The target is small ribosomal subunit protein bS6 from a Nitrospirota bacterium.

Target sequence: MPVALYESVFIIHPSTSDDDVNAIIERVREIIAKPGGNVVHVETWGRKKLAYEVKKQRKGNYVLLNYEGGSGVVQELERNFRLMDSVLKFMTIKVDPRIGVLRPHAPSAEGGAAAAPAAEGAPRPEAAVS

Starting antibody Fv, numbered sequentially along each chain: VH: EVQLVESGGGLVQPKGSLKLSCAASGFLFRIYAMNWVRQAPGKGLEWVARIRTDIEDYATYYADSVKDRFTISRDDSQSMLYLQMNNLKTEDTAMYYCVRERYYPVGNRLIPTLGYWGQGTLVTVSA VL: DIQMTQSTSSLSASLGDRVTISCRASQDISNYLNWYQQKPDGTVKVLIYYASNLASGVPSRFSGSGSGTDYSLTISNLEQEDIATYFCQQSYSYHWTFGGGTKLEIK

The predicted pose of the binder on its target:
């Protein structure tokens, strides 16, 4: 099956603790991994003011994901986002591999969002989590 | 104000059974993997068991020293963690801690750590 | 199971000193190593994750290093609050294991 590159942005409720935000991100990584997907990049932008009210909130914790997988990965991820009360909004696009991963799409990156060190070819990072 | 409150410890005879409970509050319990860690008096820390979340089908892992005798379980609706301990031995005597994981980013993955610890419940196994 | 060895069980040092605590794994654990501090009252916290990364809220006088099978925790400018027992822990395998601990005392 062809593997495609995707970008999802999701917004987590602003009152969510930093610990819970990280646990939600780990949960999302597992959702992507279970059907055979692979997360390429994760970026958090910290708490941002929303352009308009979303679920009665005007702020949110933005998370950007780039990941690879078949079309079933996106369907499963978005199904799970709808079940997560702390996720206010999400959007997924299929990415042109020449530009998606190389160019952050954040409208205005704050100093709180930092690129994590790239994962080396470490054995089974999923085992380290489990 | 994360809280983990263990209960159910006590004195038990060898080959007996005991069930430990941990009441969790102050965080979204269902999204965290949970652990039991024990410490025998005057000794070091020993990881006992881990239970993952619903998206990992509540997968469980055990230290060899307790496998087939101990069962870790969780109730997400009540925010409870449990440890059923059967066929207890004197070497199971320890303070038992309920431990919530904490996740830290490295590259594109999160590293689990044993981040939040309860105060423990003492289990004494003696004739 | 992967055995974790802290060859020094007890260490005594003076305030302001630099101390190094060693931890060796029985096989390559690819930096999947965490360090924990247990205070005399029994409270435990994470100091270092993934061999060298400082956990949230931990003073910069703590640092971790190493790779493969050999890892170290370094405490520079030792303070009274650093009286504790220090444990390494591998998370490489499904069966997590701790080192035996190194008790640090201030003389």
């Amino acid at each position: 099956m062809p593997v495609a590159l995707y970008e999802s942005v999701f917004i987590i409720h602003p009152s969510t603790s930093d610990d819970d935000v990280n646990a939600i991100i780990e949960r999302v990584r597992e959702i992507i991994a279970k059907p055979g997907g692979n997360v390429v990049h994760v970026e958090t932008w910290g708490r941002k003011k929303l352009a308009y009210e979303v679920k009665k909130q005007r702020k949110g914790n933005y998370v950007l994901l780039n990941y690879e997988g078949g079309s079933g990965v996106v369907q499963e991820l978005e199904r799970n986002f709808r079940l997560m009360d702390s996720v206010l909004k999400f959007m997924t696009i299929k990415v042109d591999p020449r530009i998606g991963v190389l160019r952050p799409h954040a409208p205005s990156a704050e100093g709180g969002a930092a690129a994590a060190p790239a994962a080396e070819g470490a054995p089974r990072p999923e085992a380290a989590v489990s | 104000e994360v809280q983990l409150v263990e209960s159910g410890g006590g004195l038990v005879q060898p080959k007996g059974s005991l069930k430990l409970s941990c009441a969790a509050s102050g965080f979204l319990f269902r999204i965290y993997a949970m652990n039991w860690v024990r410490q025998a008096p005057g000794k070091g820390l020993e990881w006992v068991a881990r239970i993952r979340t619903d998206i990992e089908d509540y997968a469980t892992y055990y230290a060899d020293s307790v496998k087939d005798r101990f069962t870790i379980s969780r109730d997400d609706s009540q925010s409870m963690l449990y440890l059923q301990m059967n066929n207890l031995k004197t070497e199971d005597t320890a303070m038992y801690y309920c431990v919530r994981e904490r996740y830290y980013p490295v590259g594109n993955r999160l590293i689990p750590t044993l981040g939040y610890w309860g105060q423990g419940t003492l289990v004494t196994v003696s004739a | 199971d992967i055995q974790m060895t802290q060859s020094t069980s007890s260490l005594s040092a003076s305030l302001g000193d630099r101390v190094t605590i060693s931890c060796r794994a029985s096989q390559d654990i690819s930096n999947y190593l965490n360090w924990y501090q247990q205070k005399p009252d029994g409270t435990v916290k994470v100091l270092i994750y993934y061999a060298s990364n400082l956990a949230s809220g931990v003073p910069s006088r703590f640092s971790g290093s190493g790779s493969g099978t050999d890892y170290s925790l370094t405490i520079s400018n030792l303070e009274q609050e650093d009286i504790a027992t220090y444990f390494c822990q591998q998370s490489y395998s499904y069966h997590w294991t701790f080192g035996g601990g190194t008790k640090l005392e201030i003389k």

All structures and binding effects here are computed predictions that experiments would have to confirm.

Q: Heavy Tyr32 hydrogen-bonds to the target's Asp19 and Asp20 and rests on Ala23, while heavy Glu56 lies against the target's Glu30. Tell me whether heavy Tyr32Glu/Glu56Met affects binding.

A: It seems to: predicted binding weakens sharply, and no reliable pose emerges. A glutamate facing two aspartates would plausibly be repelled, though the edits are not separated. The starting design remains the current lead.

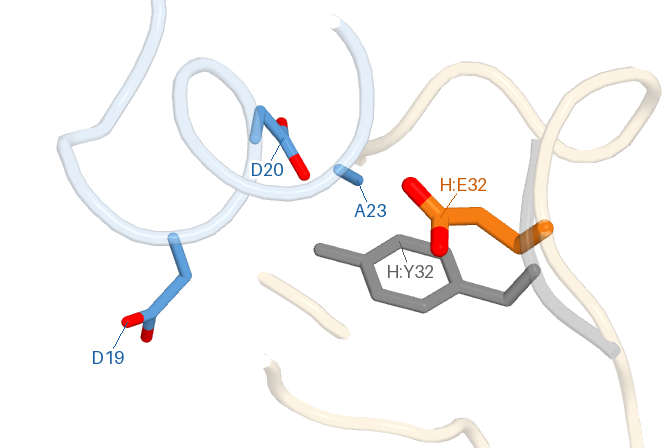
Heavy Tyr32Glu beside target Asp19, Asp20 and Ala23, with the old side chain gray, the new one orange and target residues blue. Only one of the repeated predictions is pictured each time, with dashes for its possible hydrogen bonds; the text goes by what most predictions agree on, which may be fewer bonds.

Q: Heavy Ile55 nestles against the target's Arg27, Glu30 and Ile31, and its backbone hydrogen-bonds to Lys34. Light Ser30 has no stable contact, and light Ser91 grazes target Ala128. Would the binder bind better or worse after heavy Ile55Tyr with light Ser30Ala/Ser91Lys?

A: Much worse, the prediction suggests. The complex cannot be modelled with confidence. Tyrosine may be too bulky for the isoleucine's place, but either light edit could contribute.

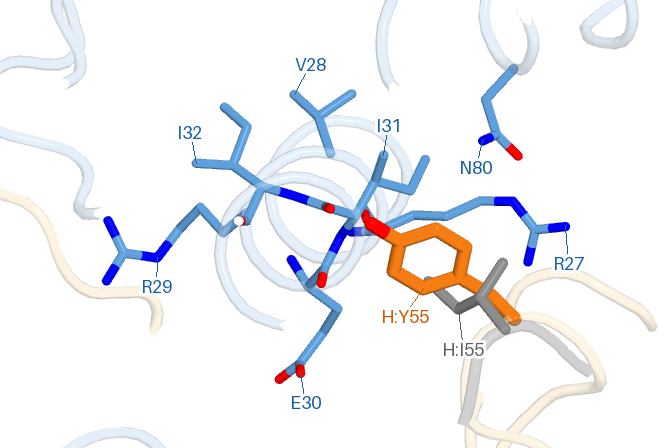
Heavy Ile55Tyr near target Arg27, Glu30 and Ile31, overlaid on the earlier pose.

Q: What does heavy Ile55Glu alone, at that same spot against target Arg27, Glu30 and Ile31, do to affinity?

A: It lowers predicted affinity greatly, leaving no trustworthy pose. The likely cause is a negative charge placed beside the target's Glu30 and on its nonpolar Ile31.

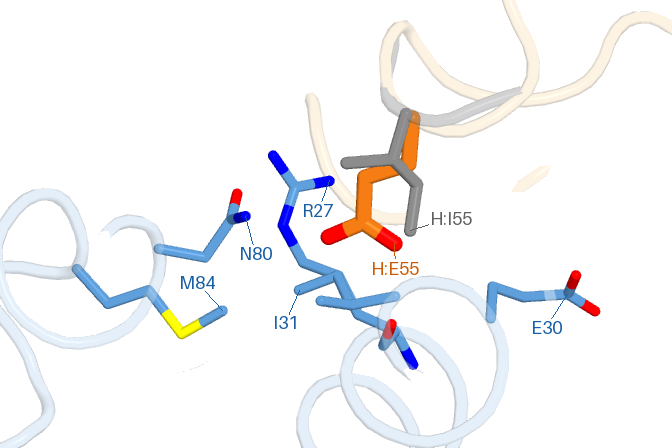
Heavy Ile55Glu near target Arg27, Glu30 and Ile31, overlaid on the earlier pose.

Q: Heavy Leu28 leans on the target's Asp20. Heavy Tyr103 covers target Ala23 and makes a backbone hydrogen bond to Asn22. Tell me whether heavy Leu28Asp/Tyr103Trp changes binding.

A: It appears to: computed binding falls steeply, and the placement becomes uncertain. The new aspartate may repel target Asp20, or the tryptophan may crowd the helix.

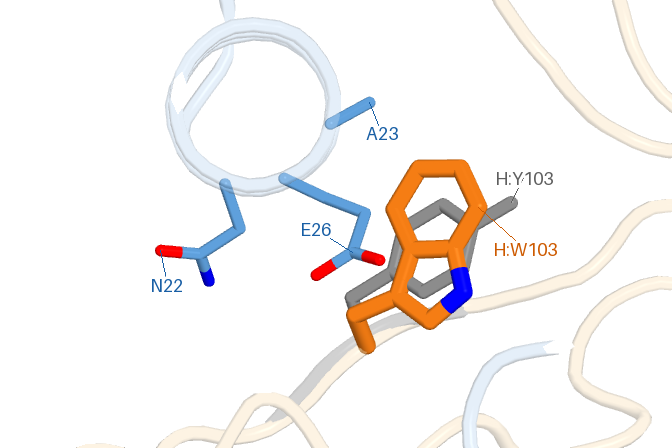
Heavy Tyr103Trp near target Asn22, Ala23 and Glu26, overlaid on the earlier pose.

Q: Besides heavy Ile55 on target Arg27, Glu30 and Ile31, consider heavy Gly107, which has no lasting contact, and heavy Leu110, which lies on target Asn22, Ile25 and Glu26. Is binding better or worse after heavy Ile55Leu/Gly107Met/Leu110Gln?

A: Neither, it is predicted to be similar, so the current lead stays. Leu55 keeps the target's Arg27, Ile31 and Lys34, Met107 brushes Arg29 and Ala115, and Gln110 touches Glu26 and hydrogen-bonds to the Asn22 backbone. The pose moves, costing heavy Asp57 its salt bridge to target Lys34 and heavy Tyr103 its bond to Asn22. Gains and losses may cancel.

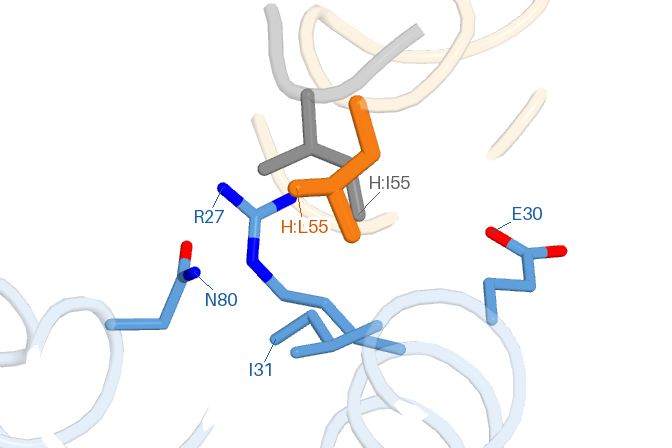
Heavy Ile55Leu among target Arg27, Glu30, Ile31 and Asn80.

Q: Heavy Glu56 presses against the target's Glu30, acid against acid. What does heavy Glu56Leu do to affinity?

A: It raises predicted affinity greatly, and this design becomes the current lead. In an adjusted pose, Leu56 still touches target Glu30, so it probably keeps the packing while removing the repulsion. Methionine also removed that charge in the first step, but Tyr32Glu may have masked any benefit.

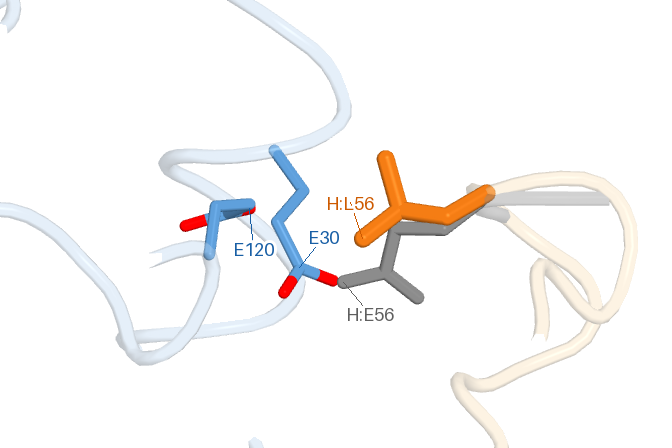
Heavy Glu56Leu near target Glu30 and Glu120, with the old binder overlaid on the new pose.

Q: Light Ser93, in CDR-L3, makes no consistent contact. Tell me whether light Ser93Thr affects binding.

A: It doesn't appear to in the prediction, and the edit is left behind. The pose shifts and Thr93 just reaches target Ala122, probably too faint a touch to matter.

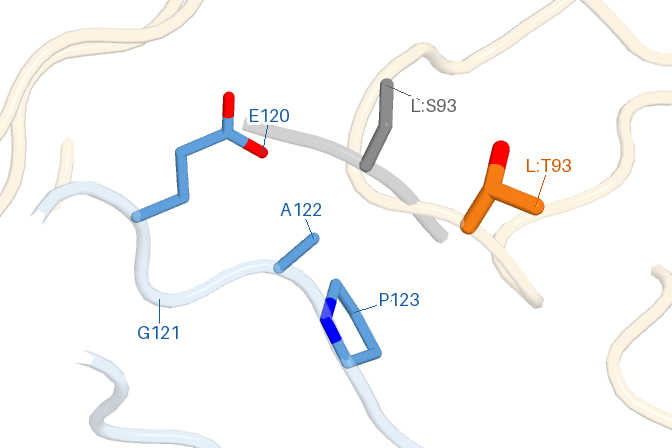
Light Ser93Thr beside target Glu120, Gly121, Ala122 and Pro123.

Q: Heavy Pro105, in CDR-H3, only skims the target's Asn22. Would the binder bind better or worse after heavy Pro105Thr?

A: Worse, according to the prediction. Thr105 holds no contact. As the pose changes, heavy Arg52 gains a salt bridge to target Glu26, but heavy Asn108 slips off His41 and heavy Leu110 off Asn22 and Ile25. Proline restricts the backbone, so it may hold the loop in shape for its neighbors.

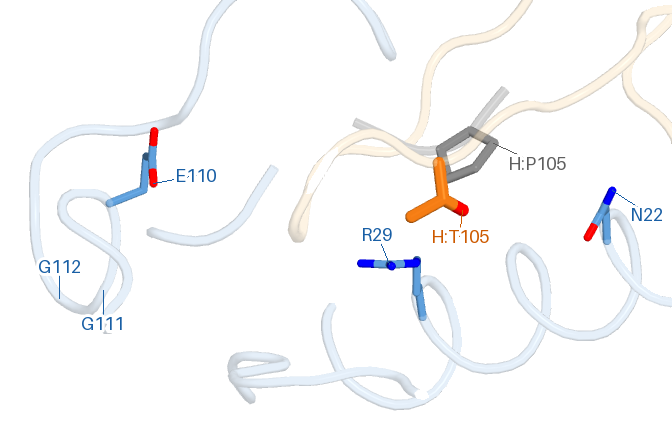
Heavy Pro105Thr near target Asn22, Arg29 and Glu110.

Q: Heavy Phe27 grazes target Asp20, heavy Tyr32 bonds to Asp19 and Asp20, and heavy Pro105 skims Asn22. What does heavy Phe27Gly/Tyr32Asp/Pro105Leu do to affinity?

A: It lowers computed affinity severely, with no dependable pose. All three edits are suspects: an acid again faces the target's aspartates, the proline is gone, and glycine may loosen CDR-H1.

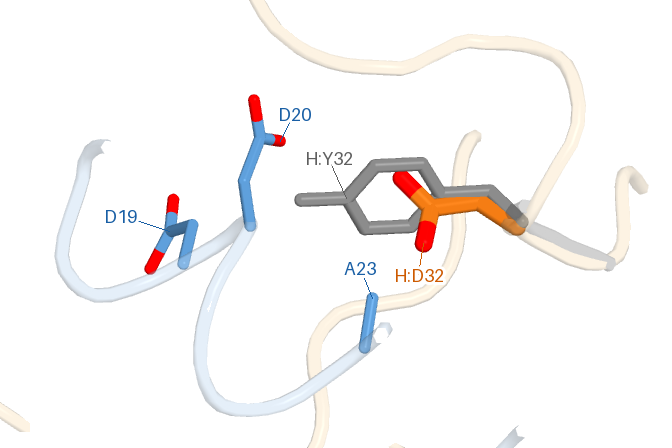
Heavy Tyr32Asp near target Asp19, Asp20 and Ala23, overlaid on the earlier pose.

Q: Heavy Tyr32 has those hydrogen bonds to target Asp19 and Asp20, while light Tyr92 brushes target Gly121, Ala122 and Pro123. Tell me whether heavy Tyr32Phe with light Tyr92Trp affects binding.

A: It seems to: modelled binding becomes much weaker. Phe32 sits against target Asp19, Asp20 and Ala23 without hydrogen bonds, and Trp92 grazes Ala115, Pro125 and Glu126. The shifted pose lets heavy Tyr116 bond to target Asp19 and light Tyr94 touch Glu126, evidently too little to compensate. The missing hydroxyl is the likelier cause, though it is not isolated.

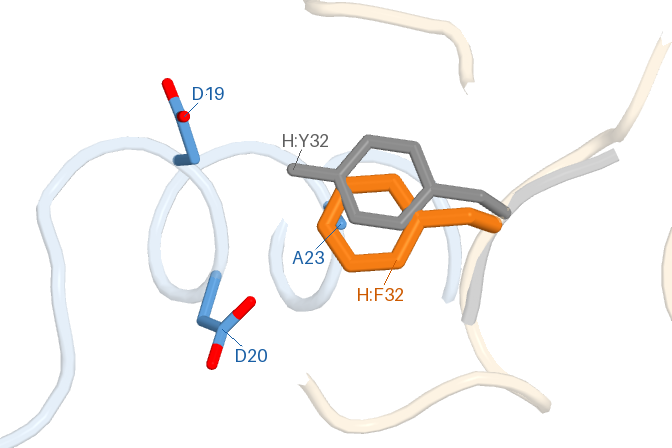
Heavy Tyr32Phe beside target Asp19, Asp20 and Ala23.

Q: Heavy Asp54 forms a salt bridge with the target's Arg27, and heavy Pro105 lies at the edge of Asn22. Is binding better or worse after heavy Asp54Gly/Pro105Phe?

A: Far worse, by prediction, and no convincing pose is found. Glycine cannot make the salt bridge, and losing the proline may again disturb the loop.

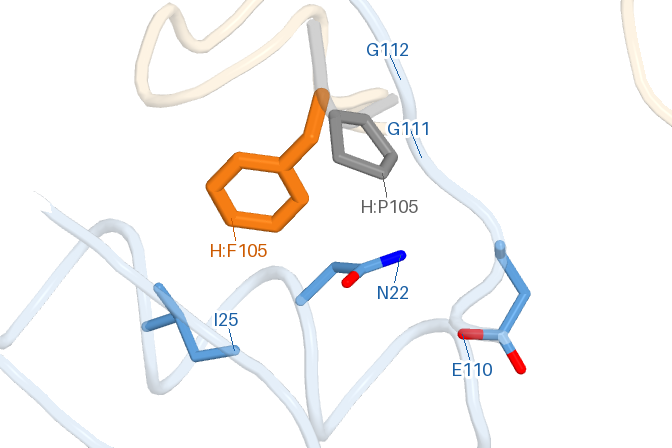
Heavy Pro105Phe near target Asn22, Ile25 and Glu110, overlaid on the earlier pose.

Q: Light Trp96 has no regular contact with the target. What does light Trp96Tyr do to affinity?

A: Nothing meaningful; predicted affinity holds steady, and the current lead is unchanged. Tyr96 makes no stable contact either, which may explain the tolerance, although a shift brings heavy Ile31 onto target Ile24.

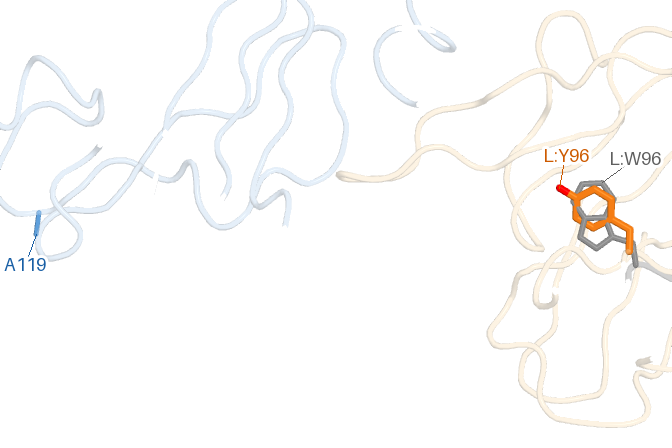
Light Trp96Tyr near target Ala119.

Q: In the current lead, neither heavy Ile111 nor light Tyr94 touches the target steadily. Tell me whether heavy Ile111Gln with light Tyr94Asp affects binding.

A: It seems to: predicted binding improves, and both edits join the current lead. The pose moves, Asp94 meets target Ala127, and Gln111 remains out of contact. Heavy Ile31 reaches target Ile24, but it did so in the previous step without benefit. The contacts do not clearly explain this gain.

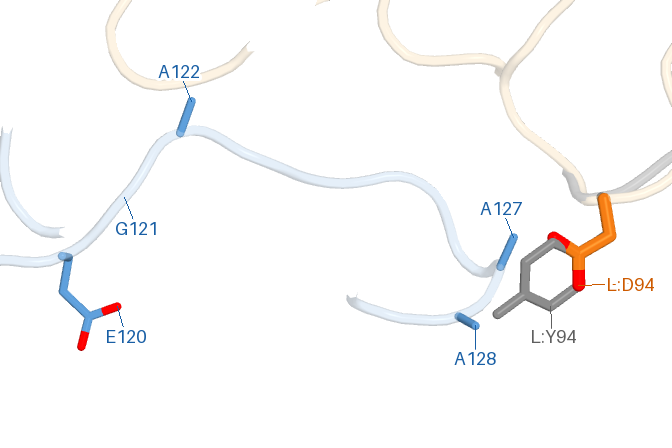
Light Tyr94Asp near target Glu120, Ala122, Ala127 and Ala128.

Q: Heavy Arg52 forms a salt bridge with target Glu30, heavy Leu56 rests on that same glutamate, and heavy Leu110 covers Asn22, Ile25 and Glu26. Would the binder bind better or worse after heavy Arg52Asn/Leu56Tyr/Leu110Tyr?

A: Much worse, the calculation indicates. Asn52 loses contact, Tyr56 stays on target Glu30, and Tyr110 keeps its partners and adds Arg29. The pose shifts, and heavy Tyr103 loses its bond to target Asn22. The broken salt bridge is a plausible cause, though the larger rings could also displace the loops.

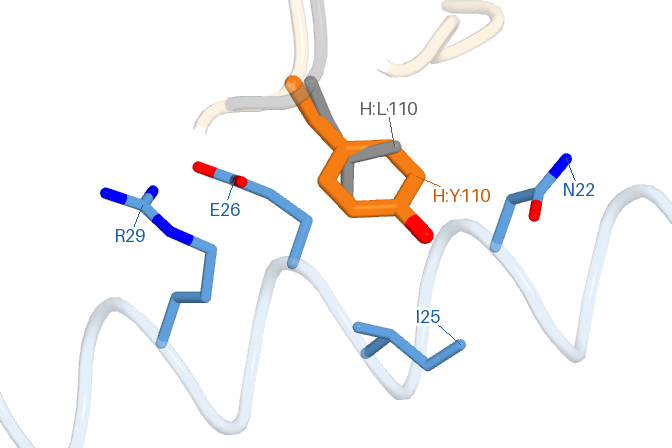
Heavy Leu110Tyr against target Asn22, Ile25, Glu26 and Arg29.

Q: Heavy Arg30 sits close to the target's Arg27, both positive. Heavy Tyr104 and light Ser91 have no lasting contacts. What does heavy Arg30Tyr/Tyr104Leu with light Ser91Thr do to affinity?

A: It raises predicted affinity, and all three edits enter the current lead. Tyr30 lies against target Arg27, heavy Ile31 gains contact with Asp20 as the pose adjusts, and Leu104 and Thr91 stay clear. Swapping a repelling charge for a ring that can pack on arginine is an appealing explanation, but no step tests it alone.

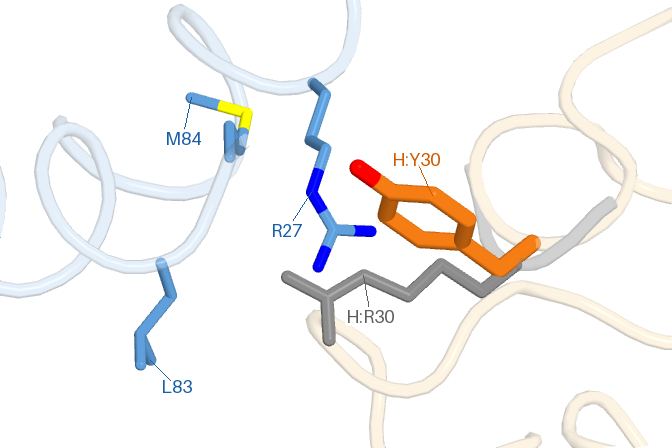
Heavy Arg30Tyr near target Arg27, Leu83 and Met84.

Q: Heavy Ile55 touches target Arg27, Glu30 and Ile31 and bonds to Lys34. Heavy Gly107 has no steady partner, and heavy Leu110 lies on target Asn22, Ile25 and Glu26. Tell me whether heavy Ile55Phe/Gly107Ala/Leu110Ile affects binding.

A: It appears to: predicted binding drops a long way. Phe55 touches all four residues but loses the hydrogen bond, Ala107 finds no partner, and Ile110 keeps only target Ile25. Heavy Tyr30, Ile31 and Arg102 lose their packing on target Arg27, Asp20 and Asp19, respectively. A bulky ring at 55 or early branching at 110 may push the binder out of place.

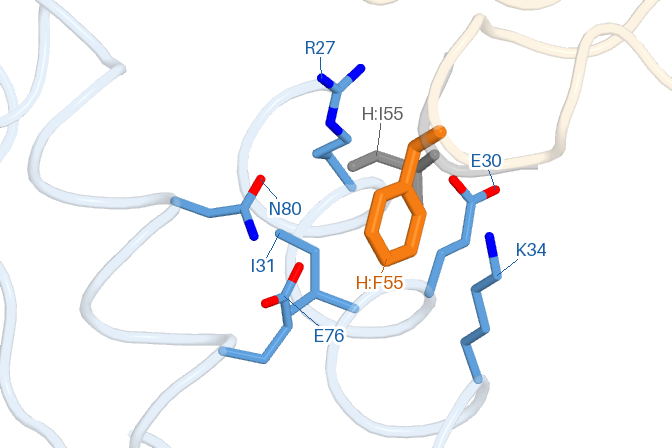
Heavy Ile55Phe among target Arg27, Glu30, Ile31 and Lys34.

The best design overall carries heavy Arg30Tyr/Glu56Leu/Tyr104Leu/Ile111Gln and light Ser91Thr/Tyr94Asp. Its interface is modelled confidently, and it is predicted to bind far better than the start.

Final sequence: VH: EVQLVESGGGLVQPKGSLKLSCAASGFLFYIYAMNWVRQAPGKGLEWVARIRTDILDYATYYADSVKDRFTISRDDSQSMLYLQMNNLKTEDTAMYYCVRERYLPVGNRLQPTLGYWGQGTLVTVSA VL: DIQMTQSTSSLSASLGDRVTISCRASQDISNYLNWYQQKPDGTVKVLIYYASNLASGVPSRFSGSGSGTDYSLTISNLEQEDIATYFCQQTYSDHWTFGGGTKLEIK

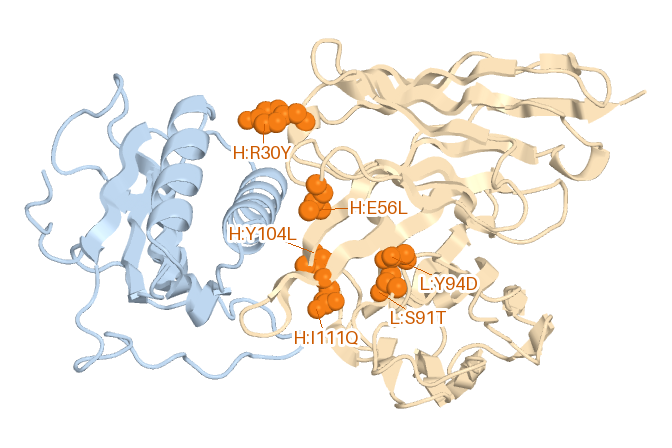
The final complex, with the target pale blue, the binder pale orange and side chains that differ from the start as orange spheres.

The predictions favor a heavy chain that matches the charges along the target's helix from Asp19 to Lys34. Heavy Arg100 and Arg102 pair with target Asp19, heavy Asp54 with Arg27, heavy Arg52 with Glu30, and heavy Asp57 with Lys34. Heavy 32 appears to need tyrosine's hydroxyl, and heavy 55 an aliphatic side chain such as isoleucine or leucine. Leucine suits heavy 56, and tyrosine seems to suit heavy 30. Heavy Leu28, Ile31, Tyr103 and Leu110 supply further packing, heavy Asn108 bonds to the target's strand at Val40 and Val42, and heavy Pro105 probably shapes that loop.

The predictions argue most clearly against acids at heavy 55 or 56 and against replacing heavy Pro105. More tentatively, since those edits came in groups, they disfavor acids at heavy 28 or 32, rings at heavy 55, and giving up the salt bridges at heavy 52 and 54.